Designing an antibody Fv against Flexivirga ThiS

This site on the thiamine biosynthesis protein ThiS from Flexivirga posed a mixed chemical problem. Exposed aromatic and aliphatic side chains lay among arginines, acids and open stretches of backbone, so a binder had to cover greasy surface without burying polar groups that lacked a partner.

Target sequence: MHEVTVRYWAAAQAAAGTHEERLTAADLGQLRDAALHAHPGLESVLRMSSFLLDGRRVDGSAALPADSIVEVLPPFAGG

Starting Fv: VH: QVQLQQPGAELVKPGASVKLSCKASGYNFLQSWIHWVKQRPGHGLEWIGEIFPLFDTINYNEKIQKKATLTADKSSSTAFMQLSSLTSEDSAVYYCARGEGTAGMDVWGAGTTVTVSS VL: DILLTQSPAILSVSPGERVSFSCRASQSVSDLLHWYQQRTNGSPRLLIKYVSESVSGIPSRFSGSGSGTDFTLSINSVESEDIANYYCQQDESIPETFGSGTKLEIK

Computed backbone of the complex, before any changes:
Amino acid sequence: MHEVTVRYWAAAQAAAGTHEERLTAADLGQLRDAALHAHPGLESVLRMSSFLLDGRRVDGSAALPADSIVEVLPPFAGG
Amino acid sequence: QVQLQQPGAELVKPGASVKLSCKASGYNFLQSWIHWVKQRPGHGLEWIGEIFPLFDTINYNEKIQKKATLTADKSSSTAFMQLSSLTSEDSAVYYCARGEGTAGMDVWGAGTTVTVSS
Amino acid sequence: DILLTQSPAILSVSPGERVSFSCRASQSVSDLLHWYQQRTNGSPRLLIKYVSESVSGIPSRFSGSGSGTDFTLSINSVESEDIANYYCQQDESIPETFGSGTKLEIK
């Protein structure tokens, strides 16, 4: 199991209560589960978010290399 | 109000390039996706690609012969698509559209009609 | 790539009728399926997001349903202003894809 850095933006940052943390996950599915476990308030936000792996958009099957950075990009609520 | 402004038309010669603009206003340009969509006359919608301006993250439709280069200028809140090596098959309306998260494309430009004529 | 197949290609109905548009995905798109309207000479307009979620400014006669691979857009009482092409779109997988479209005609 690898550790990765997760960065939360906008509504995800608010729901997680932090901008950045390290989580153990080998793929994006495990990352979603770990983030939700640590921050139950992320449930709806994670479902609506797009995800970047080291600056590249990925889908739910993506493998996560150790020490990679995942950005959580939810809908931006603002005008 | 949220807007995406596109020029209405571009007339170009085969083999040339054109750079299409999409000026955003009324929202946080940096933290939303800008999508580009092609529509040939009498055809459906074809996704070209997307850019997330904060990180300059770009994804292209790999199925389509790469004709497009996407960029964003943060200071002017403007996204660009350059189309290169133009042929008559590139004659189409090109839309830009805003996408937030995975919530679909909720704001569309009026589209730029590109005509490639010999 | 996820192929979205819309059927039929053309729907022809009378004013006031209920109409349904079908979208079938080649693999699951979970709930990341959205619907758009495009009137002649107009830009696409988002009608329904996340299968069934309403969009601000869209008349309540539009609704969506479905899950997984089979999705439906419905208009419960068609009006003349609904003459347009209708597209589904998925955001589950890159590249994002649109359906082939269904044209709505009013008899």

All structures and binding outcomes here came from computation, not experiment. Numbering is sequential along each chain and follows no antibody scheme. Binder residues are marked VH or VL, and unmarked residues belong to ThiS.

In the starting model, VH E50, VL D91 and VL E96 formed salt bridges with R57. CDR-H2 covered the hydrophobic patch of W9, L52 and L73, while CDR-H3 hydrogen bonded to the backbone at M48 and F76. Each variant was built on and compared with the reference, meaning the best design up to that point.

VH N28L/F55Q/T102S was a poorer predicted binder than the start. VH N28 had rested on F76, VH F55 on W9, L52 and E71, and VH T102 on M48 and S50. Losing an aromatic ring and a methyl group may have thinned the packing, but the variant could not be placed reliably, so its contacts were unknown.

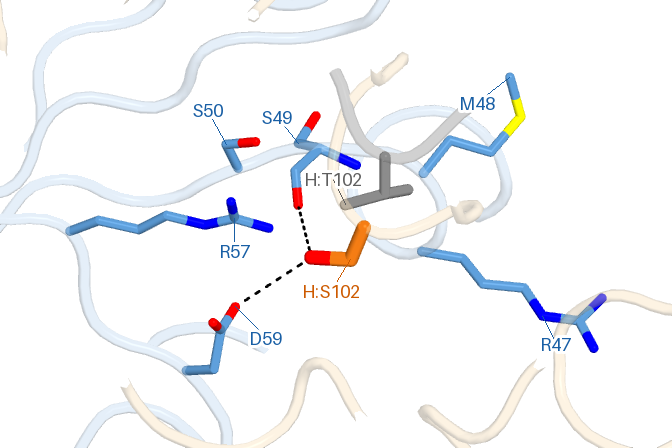
VH T102S is shown near M48 and S50, with the old side chain gray, the new one orange and ThiS residues blue. In every panel, a dashed line is a polar contact in that particular model; some don't hold up in repeat predictions, and the text doesn't count them.

VH N28K/L54T/T57V also gave a poorer predicted binder. Besides changing the neighbor of F76, it shortened the leucine lying on W9 and removed the hydroxyl of VH T57, a residue that had hydrogen bonded to the G55 backbone. With no trustworthy model of the complex, none of these swaps could be singled out.

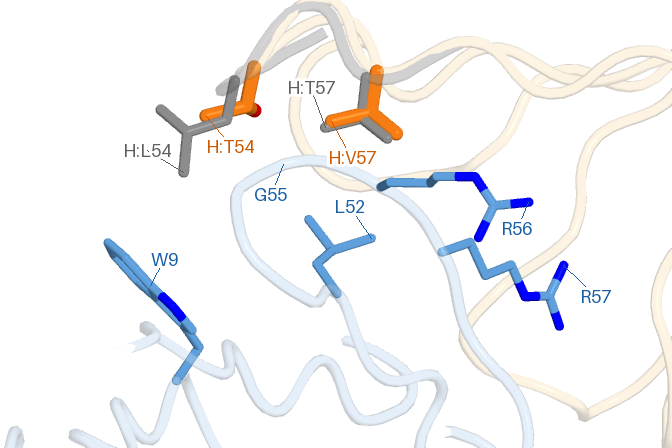
VH T57V and VH L54T are shown with W9, G55 and R56.

Combining VH T102I with VL Y50D/I94R produced a poorer predicted binder. VH T102 had bonded to the M48 backbone, VL Y50 had covered M48, and VL I94 had leaned on R57. An acid beside methionine and an arginine beside arginine both looked unfavorable, though the new pose was too uncertain to confirm either idea.

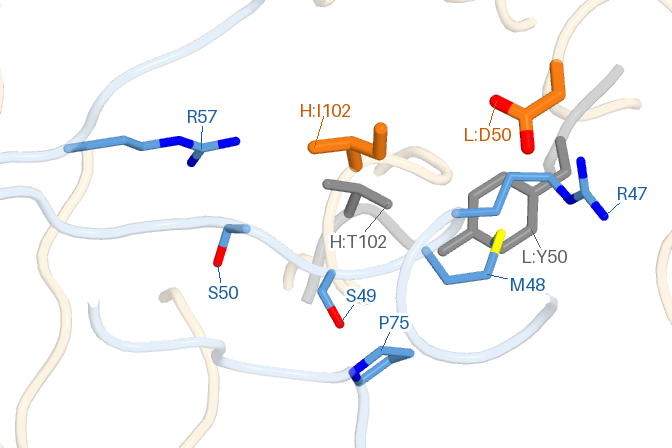
VH T102I and VL Y50D appear beside R47, M48 and S50.

VH N28T left predicted binding about unchanged and was not kept. The asparagine in CDR-H1 had touched F76, whereas threonine made no lasting contact, which suggested that this touch contributed little.

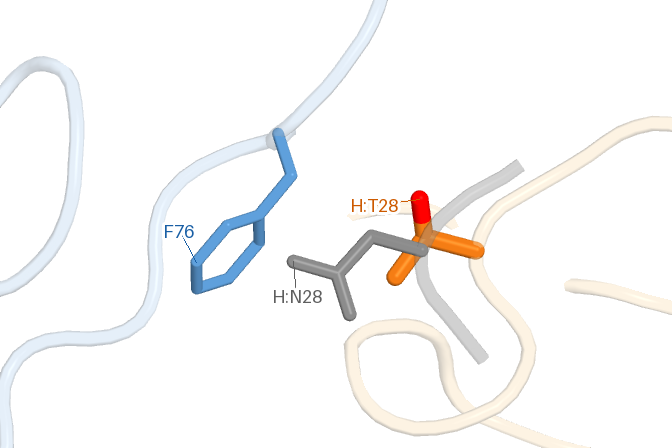
VH N28T is drawn with F76.

With VH W33M/F55V/T57Y, the Fv was a poorer predicted binder. VH W33 had hydrogen bonded to S50 and contacted L52 and R57. The swaps removed that ring and the one over W9 while adding bulk beside G55. That may have spoiled the fit, but no dependable pose emerged.

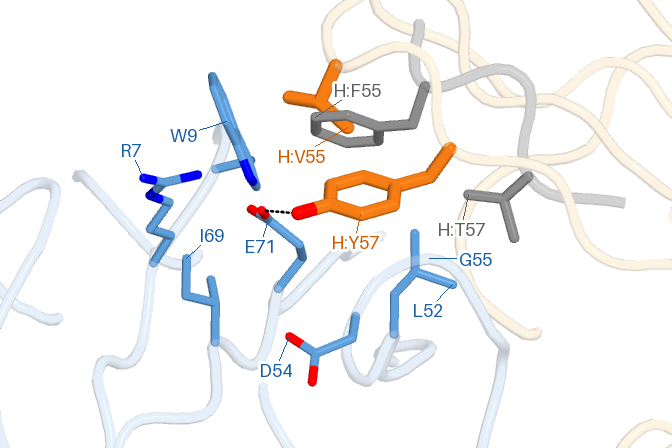
VH T57Y and VH F55V are shown with W9, L52, G55 and E71.

VL L32Y/D91N/S93G was a better predicted binder and became the reference. In CDR-L1, leucine had only grazed R47, while tyrosine lay against it and hydrogen bonded to its backbone. In CDR-L3, VL N91 gave up the salt bridge to R57, and VL G93 stayed as marginal to D59 as serine had been. VH F55 traded E71 for L73, and the contacts of VH N28 with F76 and VH L54 with W9 dropped out. The tyrosine made the most visible gain, but credit belonged to the set.

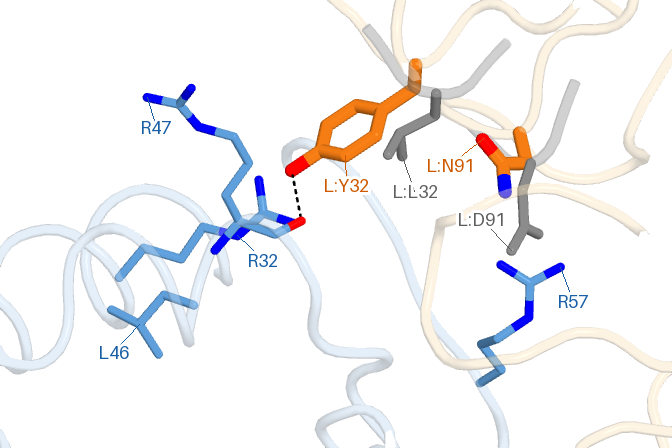
VL L32Y and VL D91N appear with R47 and R57.

Adding VH A103L in CDR-H3 made a better predicted binder, and the swap was carried forward. Alanine had made no stable contact, whereas leucine reached P75, whose nonpolar ring suits an aliphatic partner. VH E100 also settled against P75 and the VH G101 backbone bonded to S50, although VH F55 left L73. The leucine probably both added packing and helped seat the loop.

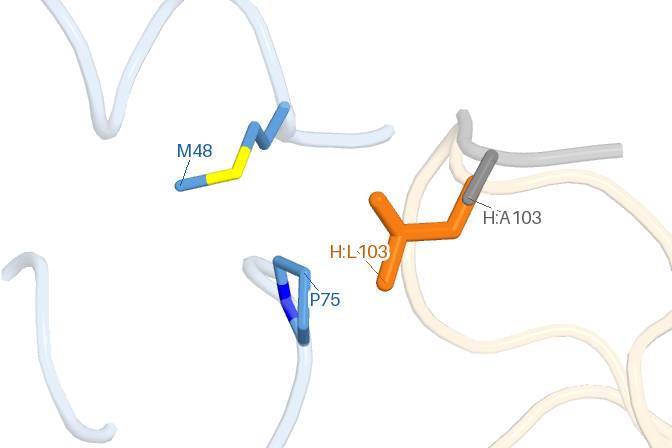
VH A103L is shown with M48 and P75.

VL Y32H/E92D was neither a better nor a poorer predicted binder, so the reference stood. Histidine lay against R47 and preserved the bond to its backbone, consistent with one polar ring substituting for another. The acid at VL position 92 only brushed D59 at either length.

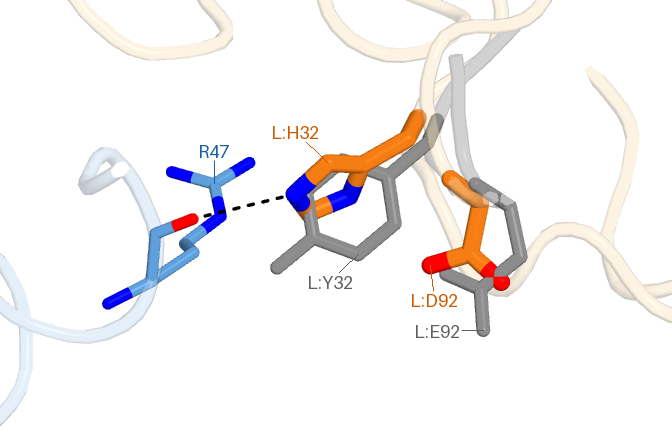
VL Y32H and VL E92D are drawn with R47.

VH E100L together with VL D31N/Y32A was a far poorer predicted binder. In the reference, VH E100 contacted P75 and bonded to the F76 backbone, VL D31 formed a salt bridge with R47, and VL Y32 bonded to the R47 backbone. Stripping polar anchors from both chains at once plausibly explained the drop, though no credible pose was available to inspect.

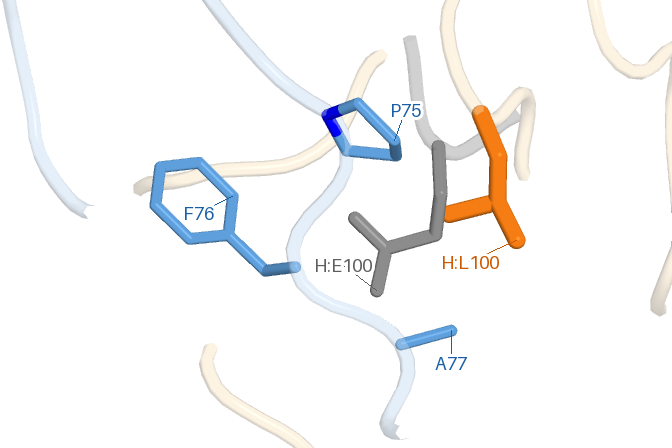
VH E100L appears with P75, F76 and A77.

The single swap VH G101M yielded a far poorer predicted binder. Methionine pressed against S50 in place of the glycine's backbone hydrogen bond. Its neighbors suffered too, with VH E100 losing its bond to the F76 backbone and VH T102 losing bonds to the backbone of R47 and M48. VL E92 also ended up near the like-charged D59. The added side chain appeared to push CDR-H3 out of position.

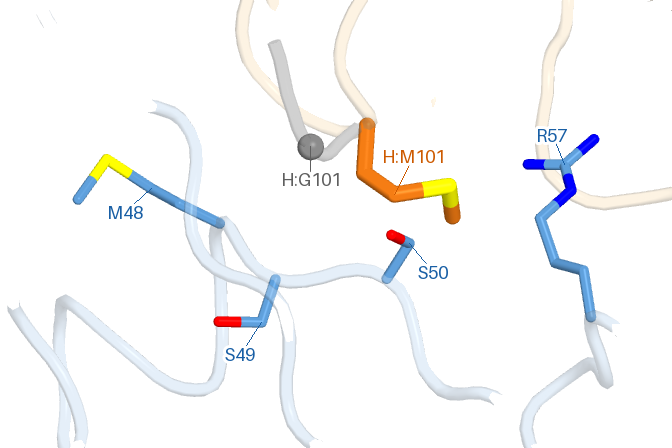
VH G101M is shown near M48, S49 and S50, with the old binder overlaid on the new pose.

VH T57S, in CDR-H2, proved a better predicted binder and took over as the reference. Serine kept both the L52 contact and the bond to the G55 backbone, and VH F55 regained L73. Dropping the methyl group may have let the loop settle, but the local contacts did not explain the gain.

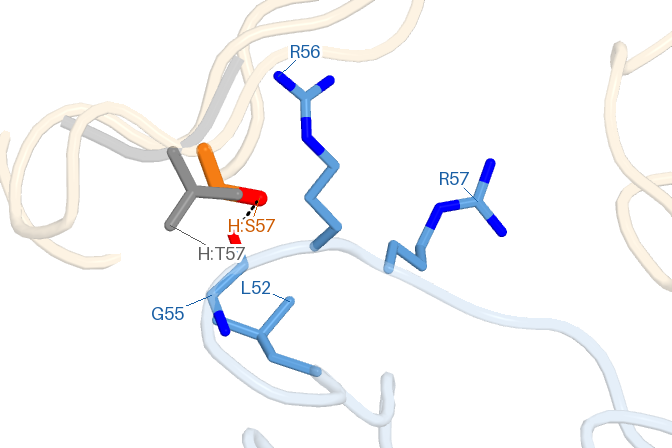
VH T57S is drawn with L52, G55 and R56.

At the same position, VH S57D made a far poorer predicted binder. Aspartate touched L52 and G55 but lost the hydrogen bond, and VH E50 stopped packing against R57. A hydroxyl can donate to a backbone carbonyl and a carboxylate cannot, so the likely cost was a partly buried charge with no partner.

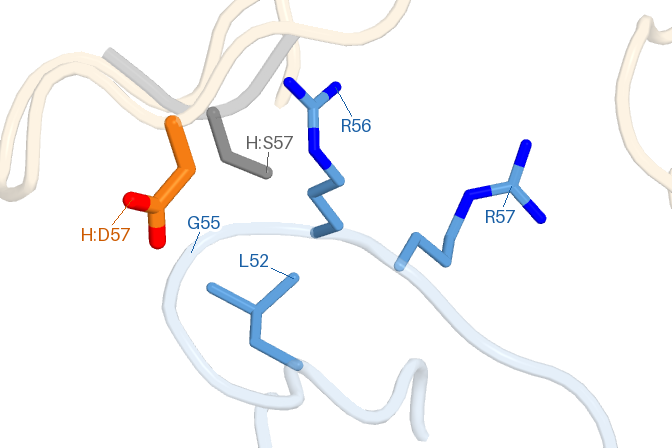
VH S57D is shown with L52, G55 and R57.

VL Y32G came out as a comparable predicted binder and was not adopted. Glycine lost the bond to the R47 backbone and made no persistent contact of its own. The tyrosine therefore seemed dispensable in this background, a caution against crediting it for the earlier VL improvement.

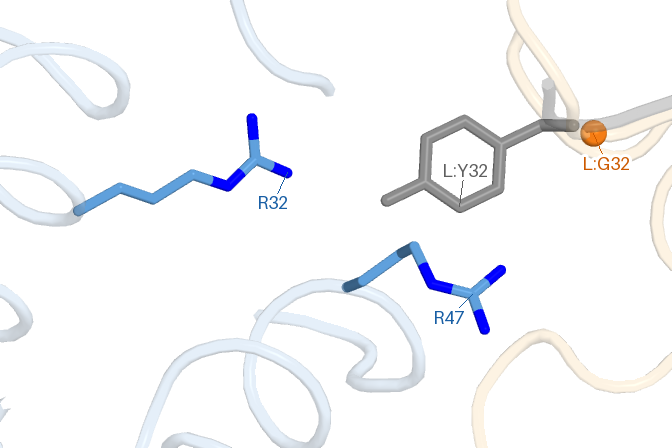
VL Y32G appears with R32 and R47 of ThiS.

VH G101T turned the Fv into a far poorer predicted binder. Threonine lay against S50 and R57 but lacked the glycine's bond to S50. VH E100 again let go of the F76 backbone, and VH T102 lost its main-chain pairing with M48. A new bond from VH N59 to the R57 backbone evidently did not compensate, and even a small polar side chain seemed too much for this spot.

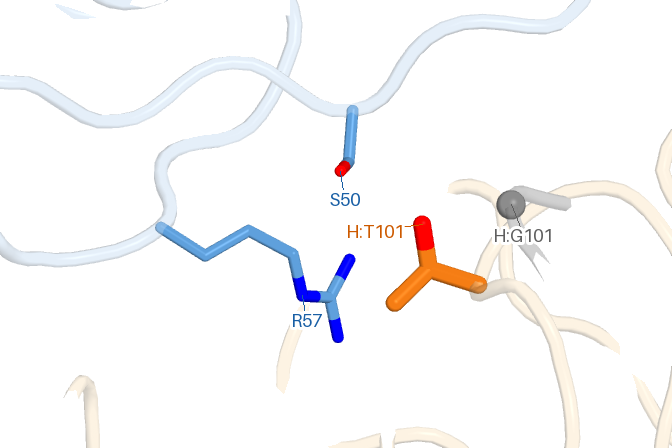
VH G101T is shown with S50 and R57, with the old binder superimposed on the new pose.

For VH F55A/E100V, predicted binding was about level, leaving the reference in place. Alanine abandoned W9, L52, E71 and L73, while valine held P75 without bonding to F76. VH S57 left L52, VH G101 lost its bond to S50, and VH T102 lost a bond to M48. Meanwhile VH N59 bonded to the R57 backbone and VL I94 engaged D59, which may have offset those losses.

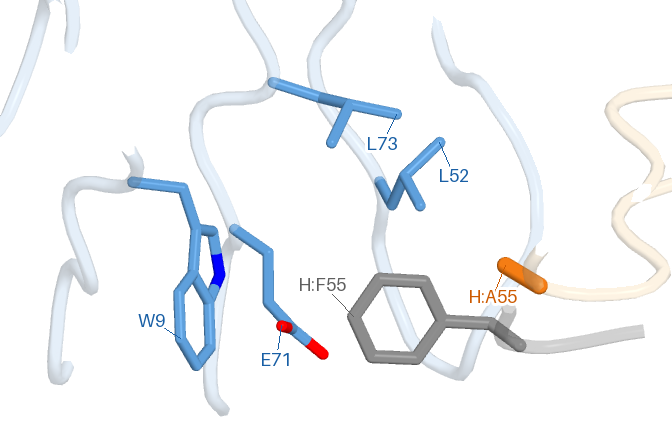
VH F55A is drawn with W9, L52, E71 and L73.

The CDR-H1 pair VH Q31F/W33F gave a better predicted binder and became the reference. Glutamine had made no lasting contact, while VH F31 reached both W9 and F76, natural partners for an aromatic ring. VH F33 stayed against S50 and R57 but gave up the tryptophan's hydrogen bond to S50 and its contact with L52. VH L54 returned to W9 and VH N59 bonded to the R57 backbone, as VH F55 left L73. The new aromatic packing was a plausible source of the gain, though neither swap was tested alone.

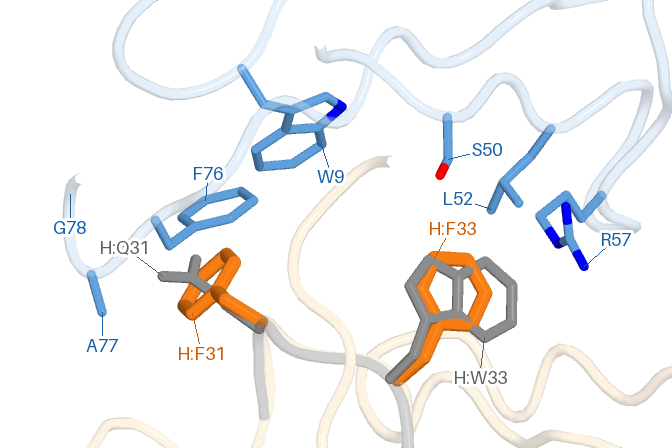
VH W33F and VH Q31F appear with W9, S50, R57 and F76.

On that background, VH G101V was a far poorer predicted binder. Valine sat against S50 without the glycine's hydrogen bond, and bonds from VH E100 to the F76 backbone and from VH T102 to the R47 and M48 backbone disappeared. The branched side chain probably held the loop away from the target.

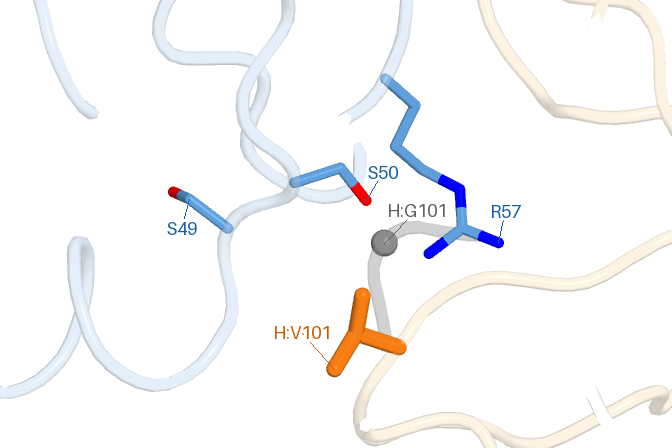
VH G101V is shown with S49, S50 and R57, with the old binder overlaid on the new pose.

VH G101L resulted in a poorer predicted binder. Leucine lost the bond to S50 and only skimmed R47 through S50, and VH E100 and VH T102 shed the same bonds as with valine. The contacts did not explain why the penalty was smaller, but all four replacements pointed to a loop that needed glycine to lie close.

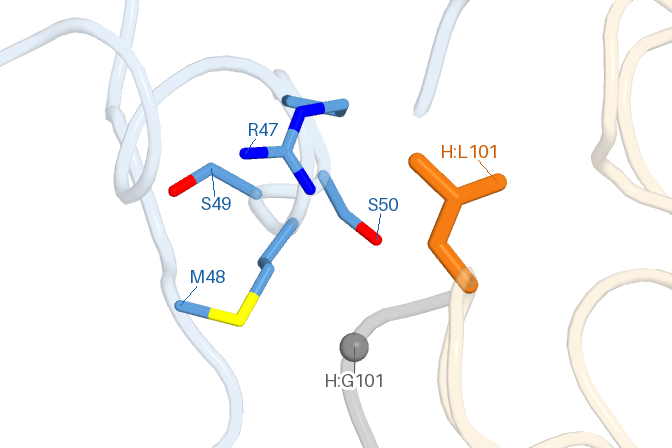
VH G101L is drawn with R47, M48, S49 and S50, with the old binder superimposed on the new pose.

The best design overall carried VH Q31F/W33F/T57S/A103L and VL L32Y/D91N/S93G. It was a far better predicted binder than the start, with a confidently modelled interface.

Final Fv: VH: QVQLQQPGAELVKPGASVKLSCKASGYNFLFSFIHWVKQRPGHGLEWIGEIFPLFDSINYNEKIQKKATLTADKSSSTAFMQLSSLTSEDSAVYYCARGEGTLGMDVWGAGTTVTVSS VL: DILLTQSPAILSVSPGERVSFSCRASQSVSDYLHWYQQRTNGSPRLLIKYVSESVSGIPSRFSGSGSGTDFTLSINSVESEDIANYYCQQNEGIPETFGSGTKLEIK

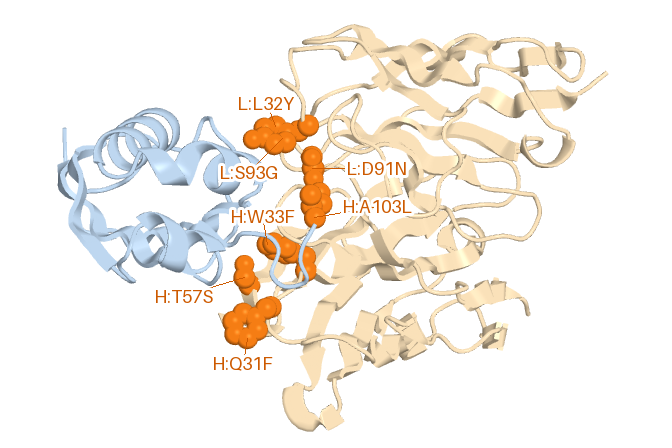
The whole final complex is shown with ThiS pale blue, the Fv pale orange and the side chains that differ from the start as orange spheres.

Taken together, the predictions favored a CDR-H3 lying tight against R47 through S50, with glycine at VH 101, threonine at VH 102 bonding to the target backbone, and leucine at VH 103 covering P75. They also favored the phenylalanine pair at VH 31 and 33, one on W9 and F76 and the other on S50 and R57, and a small hydroxyl side chain at VH 57 for the G55 backbone. In the final model, acids met both arginines, VH E50 and VL E96 at R57 and VL D31 and VL E53 at R47, although none was tested alone. Nonpolar CDR-H2 residues covered W9, L52 and L73, but VH F55, like VL Y32, could be cut back in one background with little predicted change. The clearest things to avoid were added bulk at VH 101 and an acid at VH 57, and removing several polar anchors at once was also predicted to be costly.